# Lab notebook: a two-helix minibinder against a MaoC-like domain

The target was a MaoC-like domain-containing protein from Haloferacaceae, and the binder was an 88-residue minibinder. Structures and outcomes alike, whether gains, losses or ties, were computed, and nothing here was measured at the bench.

Target sequence: MHPDAAASTRQHYEDLDPDEVWELETATLARDDIVAFAEQYDPQPFHVDEDAARESMFGGLIASGLHTYCVCNRLATEAFFQRVAFLCGRGLSEFYWHRPVRPGDTLSGWVELGEMRVSESDPERGYVDVEITGVNQRDEVVISWTAHALVARRPR

Starting binder sequence: MSLSGGGGSAEEKFLEAEVKPKERLLKILTSAIEGYKERLERALSSEDKDEALIAQYRQKIKNREENYAEVEEEYKEVKRELEEVRRS

Modelled complex:
Amino acid sequence: MHPDAAASTRQHYEDLDPDEVWELETATLARDDIVAFAEQYDPQPFHVDEDAARESMFGGLIASGLHTYCVCNRLATEAFFQRVAFLCGRGLSEFYWHRPVRPGDTLSGWVELGEMRVSESDPERGYVDVEITGVNQRDEVVISWTAHALVARRPR
Amino acid sequence: MSLSGGGGSAEEKFLEAEVKPKERLLKILTSAIEGYKERLERALSSEDKDEALIAQYRQKIKNREENYAEVEEEYKEVKRELEEVRRS
Repeated sequence: MHPDAAASTRQHYEDLDPDEVWELETATLARDDIVAFAEQYDPQPFHVDEDAARESMFGGLIASGLHTYCVCNRLATEAFFQRVAFLCGRGLSEFYWHRPVRPGDTLSGWVELGEMRVSESDPERGYVDVEITGVNQRDEVVISWTAHALVARRPR
Repeated sequence: MSLSGGGGSAEEKFLEAEVKPKERLLKILTSAIEGYKERLERALSSEDKDEALIAQYRQKIKNREENYAEVEEEYKEVKRELEEVRRS
């Protein structure tokens, strides 16, 4: 009964506590993964080539910002989005990369809720601003953004 | 990139855009520091003190206060540059 139990335990719009914080688990970015991701999706020299990276303004290899986003988004999905009656994302805002992420860095962070409101056009759904903050092992913020989510309301 | 002075210049707009992420970051850090201080206060008031947890909260606060100080200095510097461009 795992699928039914998982569905029955998901939080709906009304179950979300606007003052709650969801802590993220951790993920370590290995050098080979950084290079592989960048070769496929963001092949700037400073993401794939140690010598070019050393000569860059970064002074060494750094992960693509897109890779940092994907890792933190996975952690947020595991901590929050897959535990909620999430219908879809409507967009992202206030999206910033604050610090480089380097080989061996460990990412974690948290999720908070921002503005929430019931949809006027479809009262079965609510809009939820989901604020994600990613940090490294020194507790420095590396990334932050707001995901604009649509969440199902509890059936009457 | 250096641009000629004057209201609404490209240099002014560039500096204004650099302010936003720093303001967001200072807000995030302020909220996080406050949250960990509340958790620390509760842990210190507990009859059954968890010394490892207390040490963890103290370290998280310290790290974030150091990060805040760095960001605040960068923010002041960007704001100073913006004021100079606006005067020229």

## The site and the starting interface

The target's site mixed strand residues (W110, E112, E131, T133, S144) with loop residues (V21, E23, E94, Y96, H98, R99, R138, D139, E140, V141). It was rich in acids, with a few bases and some exposed aromatic and aliphatic surface.

Two binder helices covered it. On helix 1, P21 and R24 lay against target Y96, L25 against H98 and V141, and A32 against W110, while R39 formed a salt bridge with E23. On helix 2, K60 and R64 formed salt bridges with D139, N63 hydrogen-bonded to D139, and E70 paired with R99 despite having the acid E140 nearby.

Each trial below changed the parent, meaning the best design up to that point.

## Trial 1: A32Y + K60I

A32Y on helix 1 and K60I on helix 2 were tried together, and predicted binding was essentially unchanged. A32 had rested on target W110; Y32 kept that contact, added V21, and hydrogen-bonded to E23. I60 lost lysine's salt bridge with D139, and binder R39 gave up its own with E23. The new tyrosine contacts may have offset the lost charge pairs. The parent was kept.

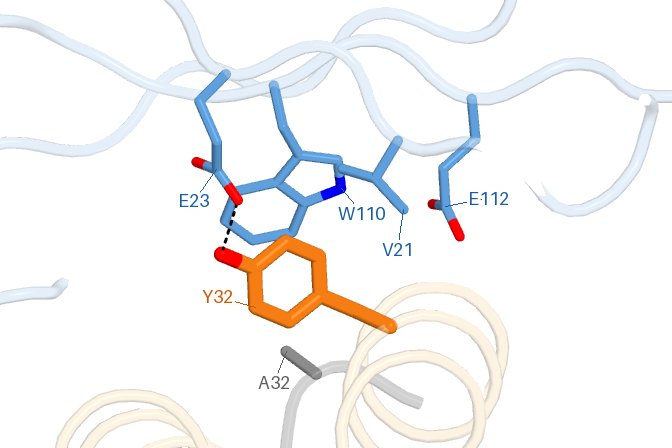
Close-up of A32Y, with the old side chain in gray, the new one in orange and target residues V21, E23, W110 and E112 in blue. These views use one predicted model apiece and draw its polar contacts as dashes; the text goes by what most predictions agree on, which may be fewer bonds.

## Trial 2: K20R + R24E

These two helix 1 substitutions were predicted to be harmless, neither helping nor hurting. R20 gained a salt bridge with target E94, where K20 had only grazed Y96. E24 still lay against Y96, as R24 had, but now sat near E94 with the same negative charge. The attraction at one position plausibly balanced the repulsion at the other. The parent stayed as it was.

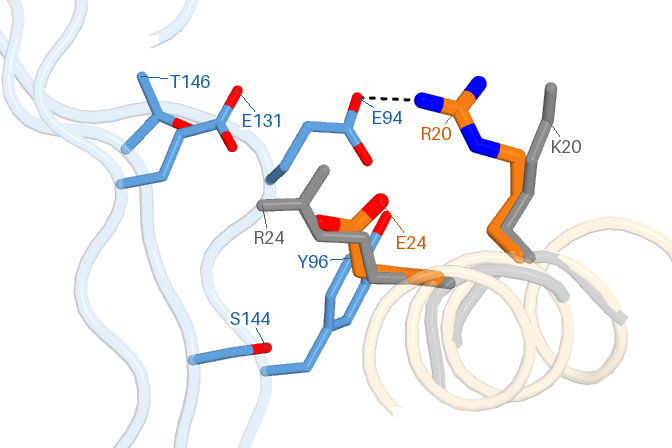
Close-up of K20R and R24E near target residues E94, Y96, E131, S144 and T146.

## Trial 3: E70D

Shortening this helix 2 acid by one carbon left predicted affinity about level. E70 had paired with target R99 while sitting close to the like-charged E140. D70 kept the charge but made no lasting contact with the target, probably because its side chain was shorter. Losing an attraction and a repulsion together may explain the small effect. The substitution was not carried forward.

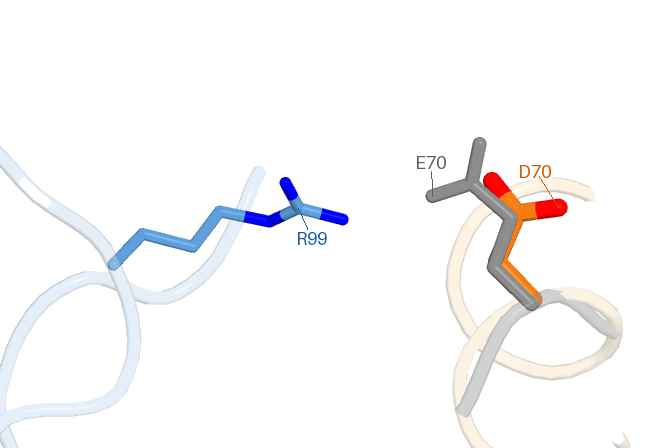
Close-up of E70D beside target residue R99.

## Trial 4: L25S + K60R

With one substitution on each helix, the design was predicted to bind about as well as the parent. S25 kept only a trace of leucine's packing against H98 and V141. R60 exchanged lysine's salt bridge with D139 for one with E23. Elsewhere, the P21 backbone hydrogen-bonded to H98, R24 moved against H98 and I28 against W110, while E70 lost its salt bridge with R99. These new contacts may have made up for the lost ones. The parent remained in place.

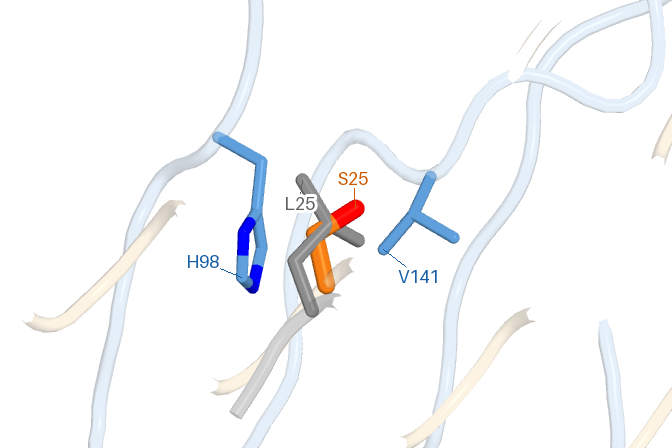
Close-up of L25S beside target residues H98 and V141.

## Trial 5: R24Q + L29K + N63R

This triple substitution brought a large predicted loss. In the parent, R24 had covered target Y96, L29 had lightly touched V141, and N63 had hydrogen-bonded to D139. The variant could not be placed reliably on the target, so its new contacts cannot be read. A charged lysine near the aliphatic V141 is one plausible problem, but the three changes were never separated. The parent was retained.

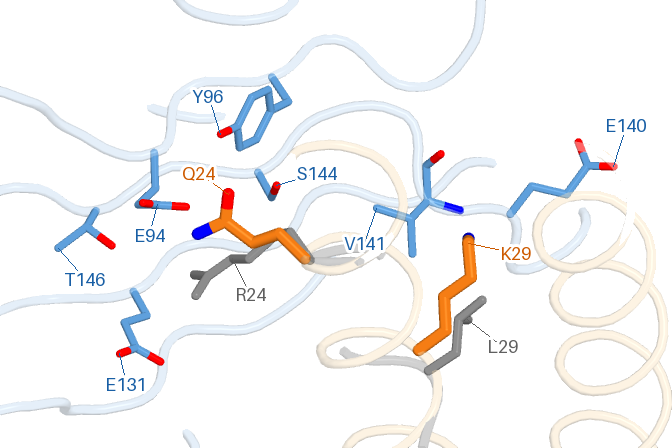
Close-up of R24Q and L29K, with the variant laid onto the earlier design's pose, near target residues E94, Y96, E131, E140, V141, S144 and T146.

## Trial 6: E70L

Replacing the helix 2 acid with a greasy side chain was predicted to be neutral. L70 made no stable contact with the target, so the salt bridge with R99 was gone, as was the nearby like charge of E140. Binder I28 settled against T133, and N67 hydrogen-bonded to the backbone of D139. As with aspartate at this position, the pairing with R99 seemed dispensable. The parent did not change.

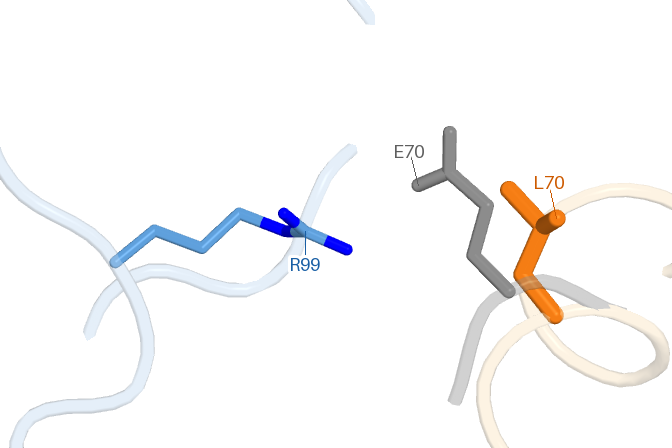
Close-up of E70L beside target residue R99.

## Trial 7: S31R

This single helix 1 substitution gave a plain predicted gain. S31 had only brushed against target E112, whereas R31 formed salt bridges with both E112 and E131. A long, positively charged side chain probably suited this pair of strand acids far better than a short, neutral one. Because the change was made alone, the gain can be assigned to it. S31R was carried into the new parent.

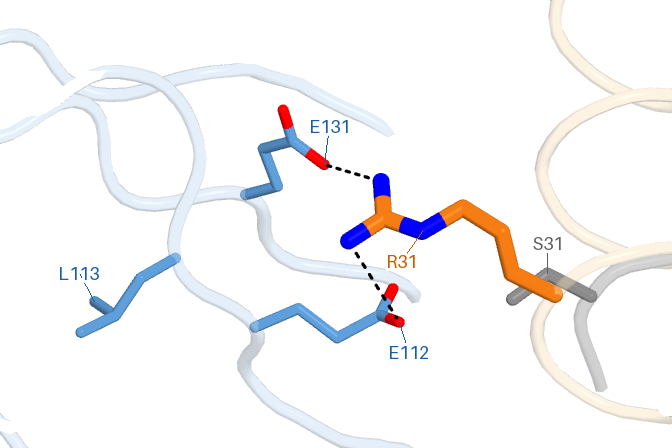
Close-up of S31R beside target residues E112, L113 and E131.

## Trial 8: R24L + N63M

Two polar side chains became nonpolar, and predicted affinity held steady. R24 had covered Y96 and hydrogen-bonded to T146; L24 kept only the Y96 contact. M63 lost asparagine's hydrogen bond to D139 but lay against both R138 and D139. Binder K20 also gained a salt bridge with E94. Added nonpolar contact and that new charge pair may have paid for the lost hydrogen bonds. The S31R parent was kept.

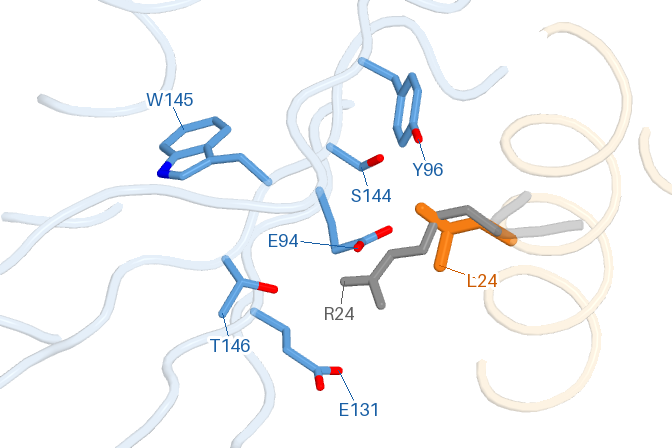
Close-up of R24L near target residues E94, Y96, E131, S144, W145 and T146.

## Trial 9: I28L

Moving a single methyl branch on helix 1 was predicted to be harmful, a plain loss. I28 had lightly touched W110, T133 and S144; L28 touched the same residues and E112 as well, just as lightly. The clearest difference lay elsewhere, where K60 lost its salt bridge with D139. A small change in side-chain shape may have disturbed the fit between the helices and the target, though the contacts explain this only in part. I28 stayed.

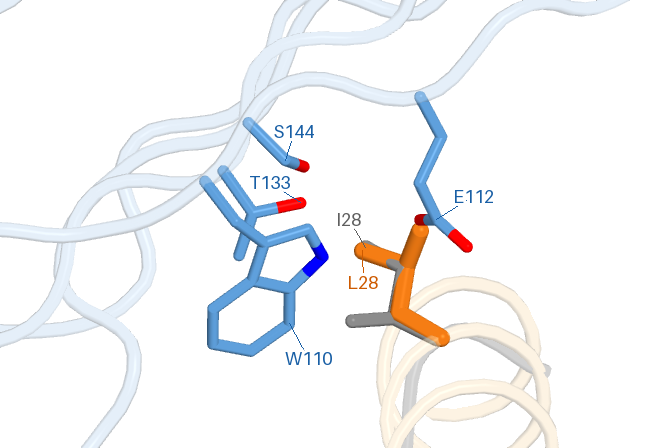
Close-up of I28L near target residues W110, E112, T133 and S144.

## Trial 10: R24K + R64F

With one substitution on each helix, the design was predicted to bind more tightly, by a plain margin. K24 still covered Y96 but exchanged arginine's hydrogen bond to T146 for a salt bridge with E94. F64 gave up arginine's salt bridge with D139, yet stayed against that residue and added W110. An aromatic ring beside a tryptophan is a natural match, and K24 kept a positive charge near an acid. The two effects were not separated. Both substitutions joined S31R in the new parent.

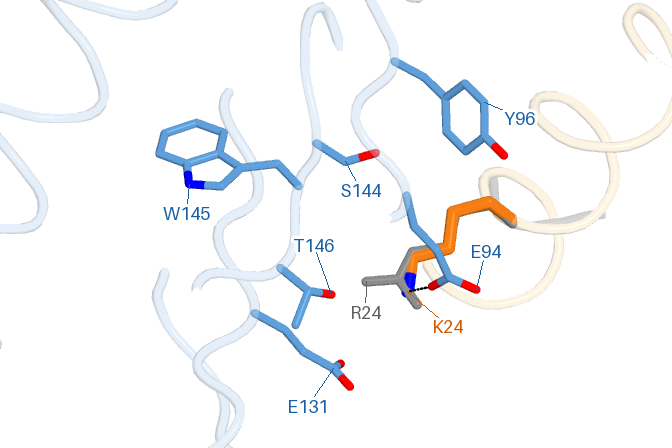
Close-up of R24K near target residues E94, Y96, E131, S144, W145 and T146.

## Trial 11: L25F + L29F

Placing two phenylalanines on helix 1 was expected to reduce affinity greatly. F25 kept leucine's contacts with H98 and V141 and added S144, and F29 pressed more firmly on V141. Meanwhile K24 lost both its salt bridge with E94 and its contact with Y96, and R31 lost its pairing with E131. K20 picked up E94 and I28 met W110. The extra bulk probably pushed neighboring side chains out of better positions. The parent was unchanged.

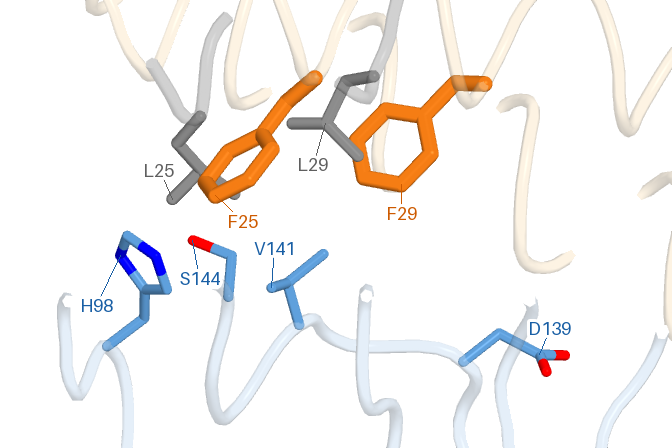
Close-up of L25F and L29F near target residues H98, D139, V141 and S144.

## Trial 12: K20R + F64Y

This pair was predicted to make no real difference. R20 grazed Y96 just as K20 had, this time without pairing with E94. Y64 rested against W110 and D139, as F64 had. The two rings are alike in size and aromaticity, so the added hydroxyl probably mattered little here. The parent carried on with K20 and F64.

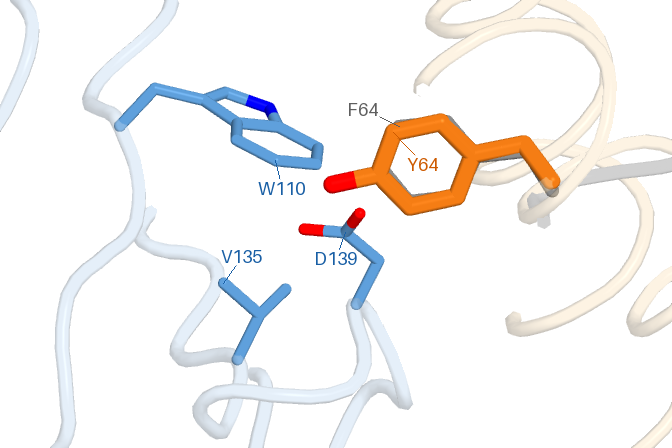
Close-up of F64Y beside target residues W110, V135 and D139.

## Trial 13: K60R + N63F

These two helix 2 substitutions were predicted to weaken binding, a plain loss. R60 kept lysine's salt bridge with D139. F63 still lay against D139 but could not keep asparagine's hydrogen bond to it. Swapping a polar side chain for a greasy one beside an acid is the likelier cause, though the two changes were not tested apart. K60 and N63 were kept.

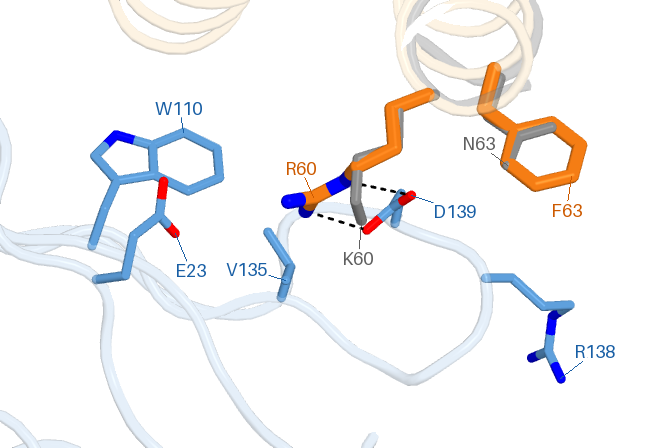
Close-up of K60R and N63F near target residues E23, W110, V135, R138 and D139.

## Trial 14: L25Q + Y36H

Two more helix 1 positions were changed, and the result was a predicted tie. Q25 hydrogen-bonded to H98 and lay against it, but lost leucine's contact with V141. H36 dropped a faint touch on E23. Binder L29 moved onto V141, and I28 onto T133. A polar side chain can evidently be accommodated beside H98, perhaps because L29 covered the exposed valine. The parent stood.

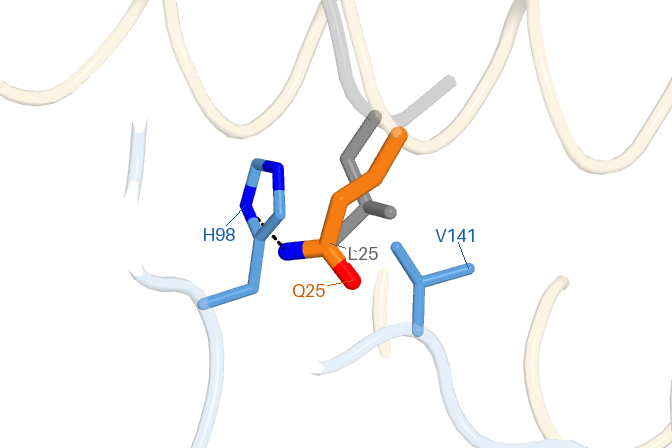
Close-up of L25Q beside target residues H98 and V141.

## Trial 15: P21S

Changing the proline near the start of helix 1 was predicted to be harmless. P21 and S21 both rested against target Y96, and no other contact changed. The small serine apparently covered enough of the tyrosine to stand in for proline. The substitution was not adopted.

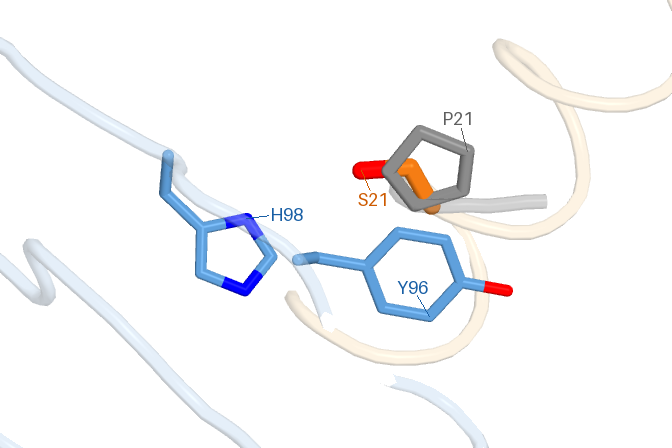
Close-up of P21S beside target residues Y96 and H98.

## Trial 16: K20P + L25A + E70T

This triple substitution brought a plain predicted gain. P20 grazed Y96 much as K20 had. A25 kept only a light touch on H98, and T70 only brushed R99 where glutamate had formed a salt bridge. In return, binder I28 and L29 both came to rest on V141, although K22 now sat near the like-charged R99. The smaller A25 may have let its neighbors reach the valine, but no single change can be credited. All three entered the new parent, alongside R24K, S31R and R64F.

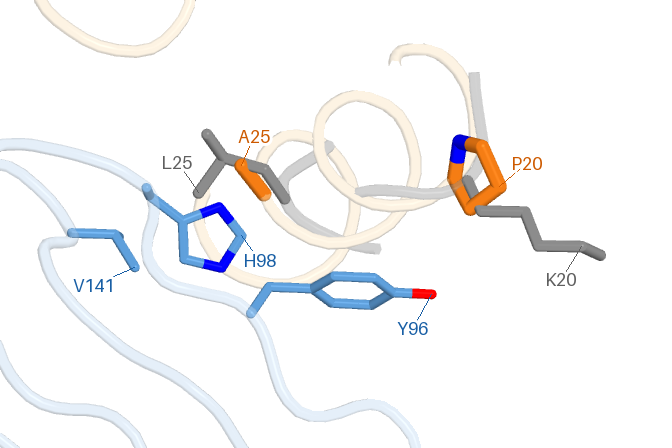
Close-up of K20P and L25A near target residues Y96, H98 and V141.

## Trial 17: A25H + I28Y + Y36L

With these three helix 1 substitutions, the design was predicted to bind far worse. H25 lay against H98, R99 and V141, well beyond alanine's light touch. Y28 left V141 for S144, and L36 lost a faint contact with E23. K24 also lay against E94, and F64 reached V135. More contacts did not mean a better prediction; bulky rings at 25 and 28 may have spoiled the close fit of helix 1. The parent was kept.

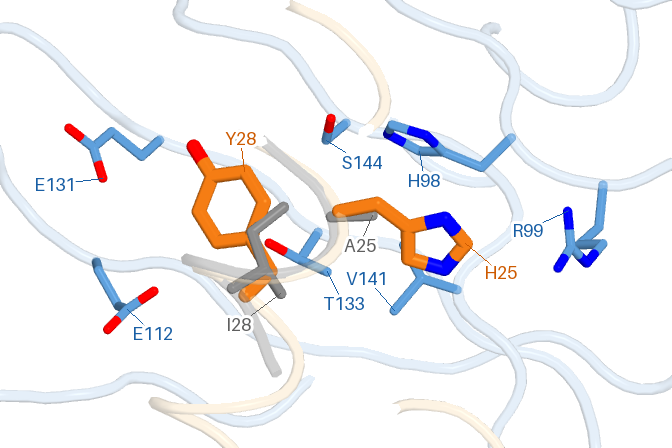
Close-up of A25H and I28Y near target residues H98, R99, E112, E131, T133, V141 and S144.

## Trial 18: K24E + E74M

One charge was reversed on helix 1 and another removed on helix 2, for a plain predicted loss. E24 still covered Y96 but faced E94 with a like charge, where K24 had paired with it. M74 lost glutamate's salt bridge with R99. I28 also left V141, while K22 no longer sat close to R99. Losing two favorable charge pairs probably explains much of the decline, though their shares are unknown. The parent was retained.

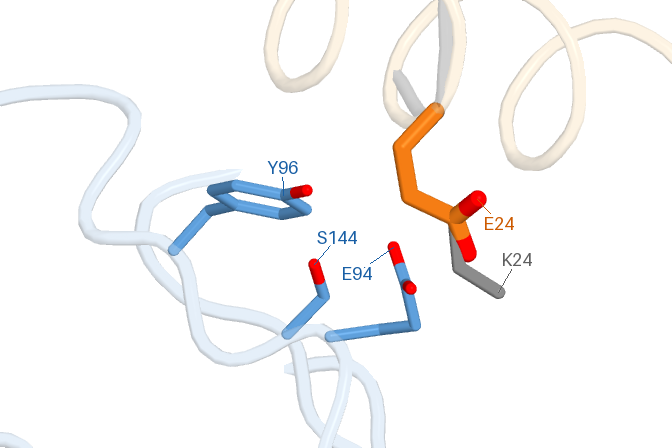
Close-up of K24E beside target residues E94, Y96 and S144.

## The final design

The best design carried K20P, R24K, L25A, S31R, R64F and E70T, and was predicted to bind far better than the starting design.

Final binder sequence: MSLSGGGGSAEEKFLEAEVPPKEKALKILTRAIEGYKERLERALSSEDKDEALIAQYRQKIKNFEENYATVEEEYKEVKRELEEVRRS

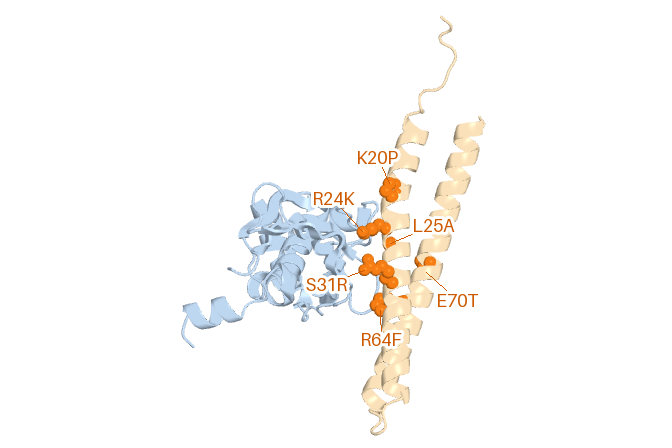
The whole final complex, with the target in pale blue, the binder in pale orange, and the side chains that differ from the start as orange spheres.

## What this target wants from a binder

The predictions favor long, positive side chains on helix 1 facing the target's acids. R31, between E112 and E131, is the clearest case because it was tested alone. K24 fits the same pattern, covering Y96 while pairing with E94, though every change there came with others. R39 paired with E23 but was never varied.

Around V141, the predictions favor I28 and L29 as they are. Leucine at 28 was harmful on its own; tyrosine at 28, and lysine or phenylalanine at 29, appeared only in combinations with large losses. Position 25 tolerated small or polar side chains, while its aromatic versions also fell in poorly predicted combinations.

On helix 2, an aromatic residue at 64 seems to suit W110, with phenylalanine and tyrosine about equal. N63, with its hydrogen bond to D139, looks worth keeping, though methionine was tolerated in one pairing. E74 may matter for its salt bridge with R99, while position 70 was permissive. Best avoided, on these predictions, are negative charge facing E94 without compensation, and extra bulk where helix 1 meets V141.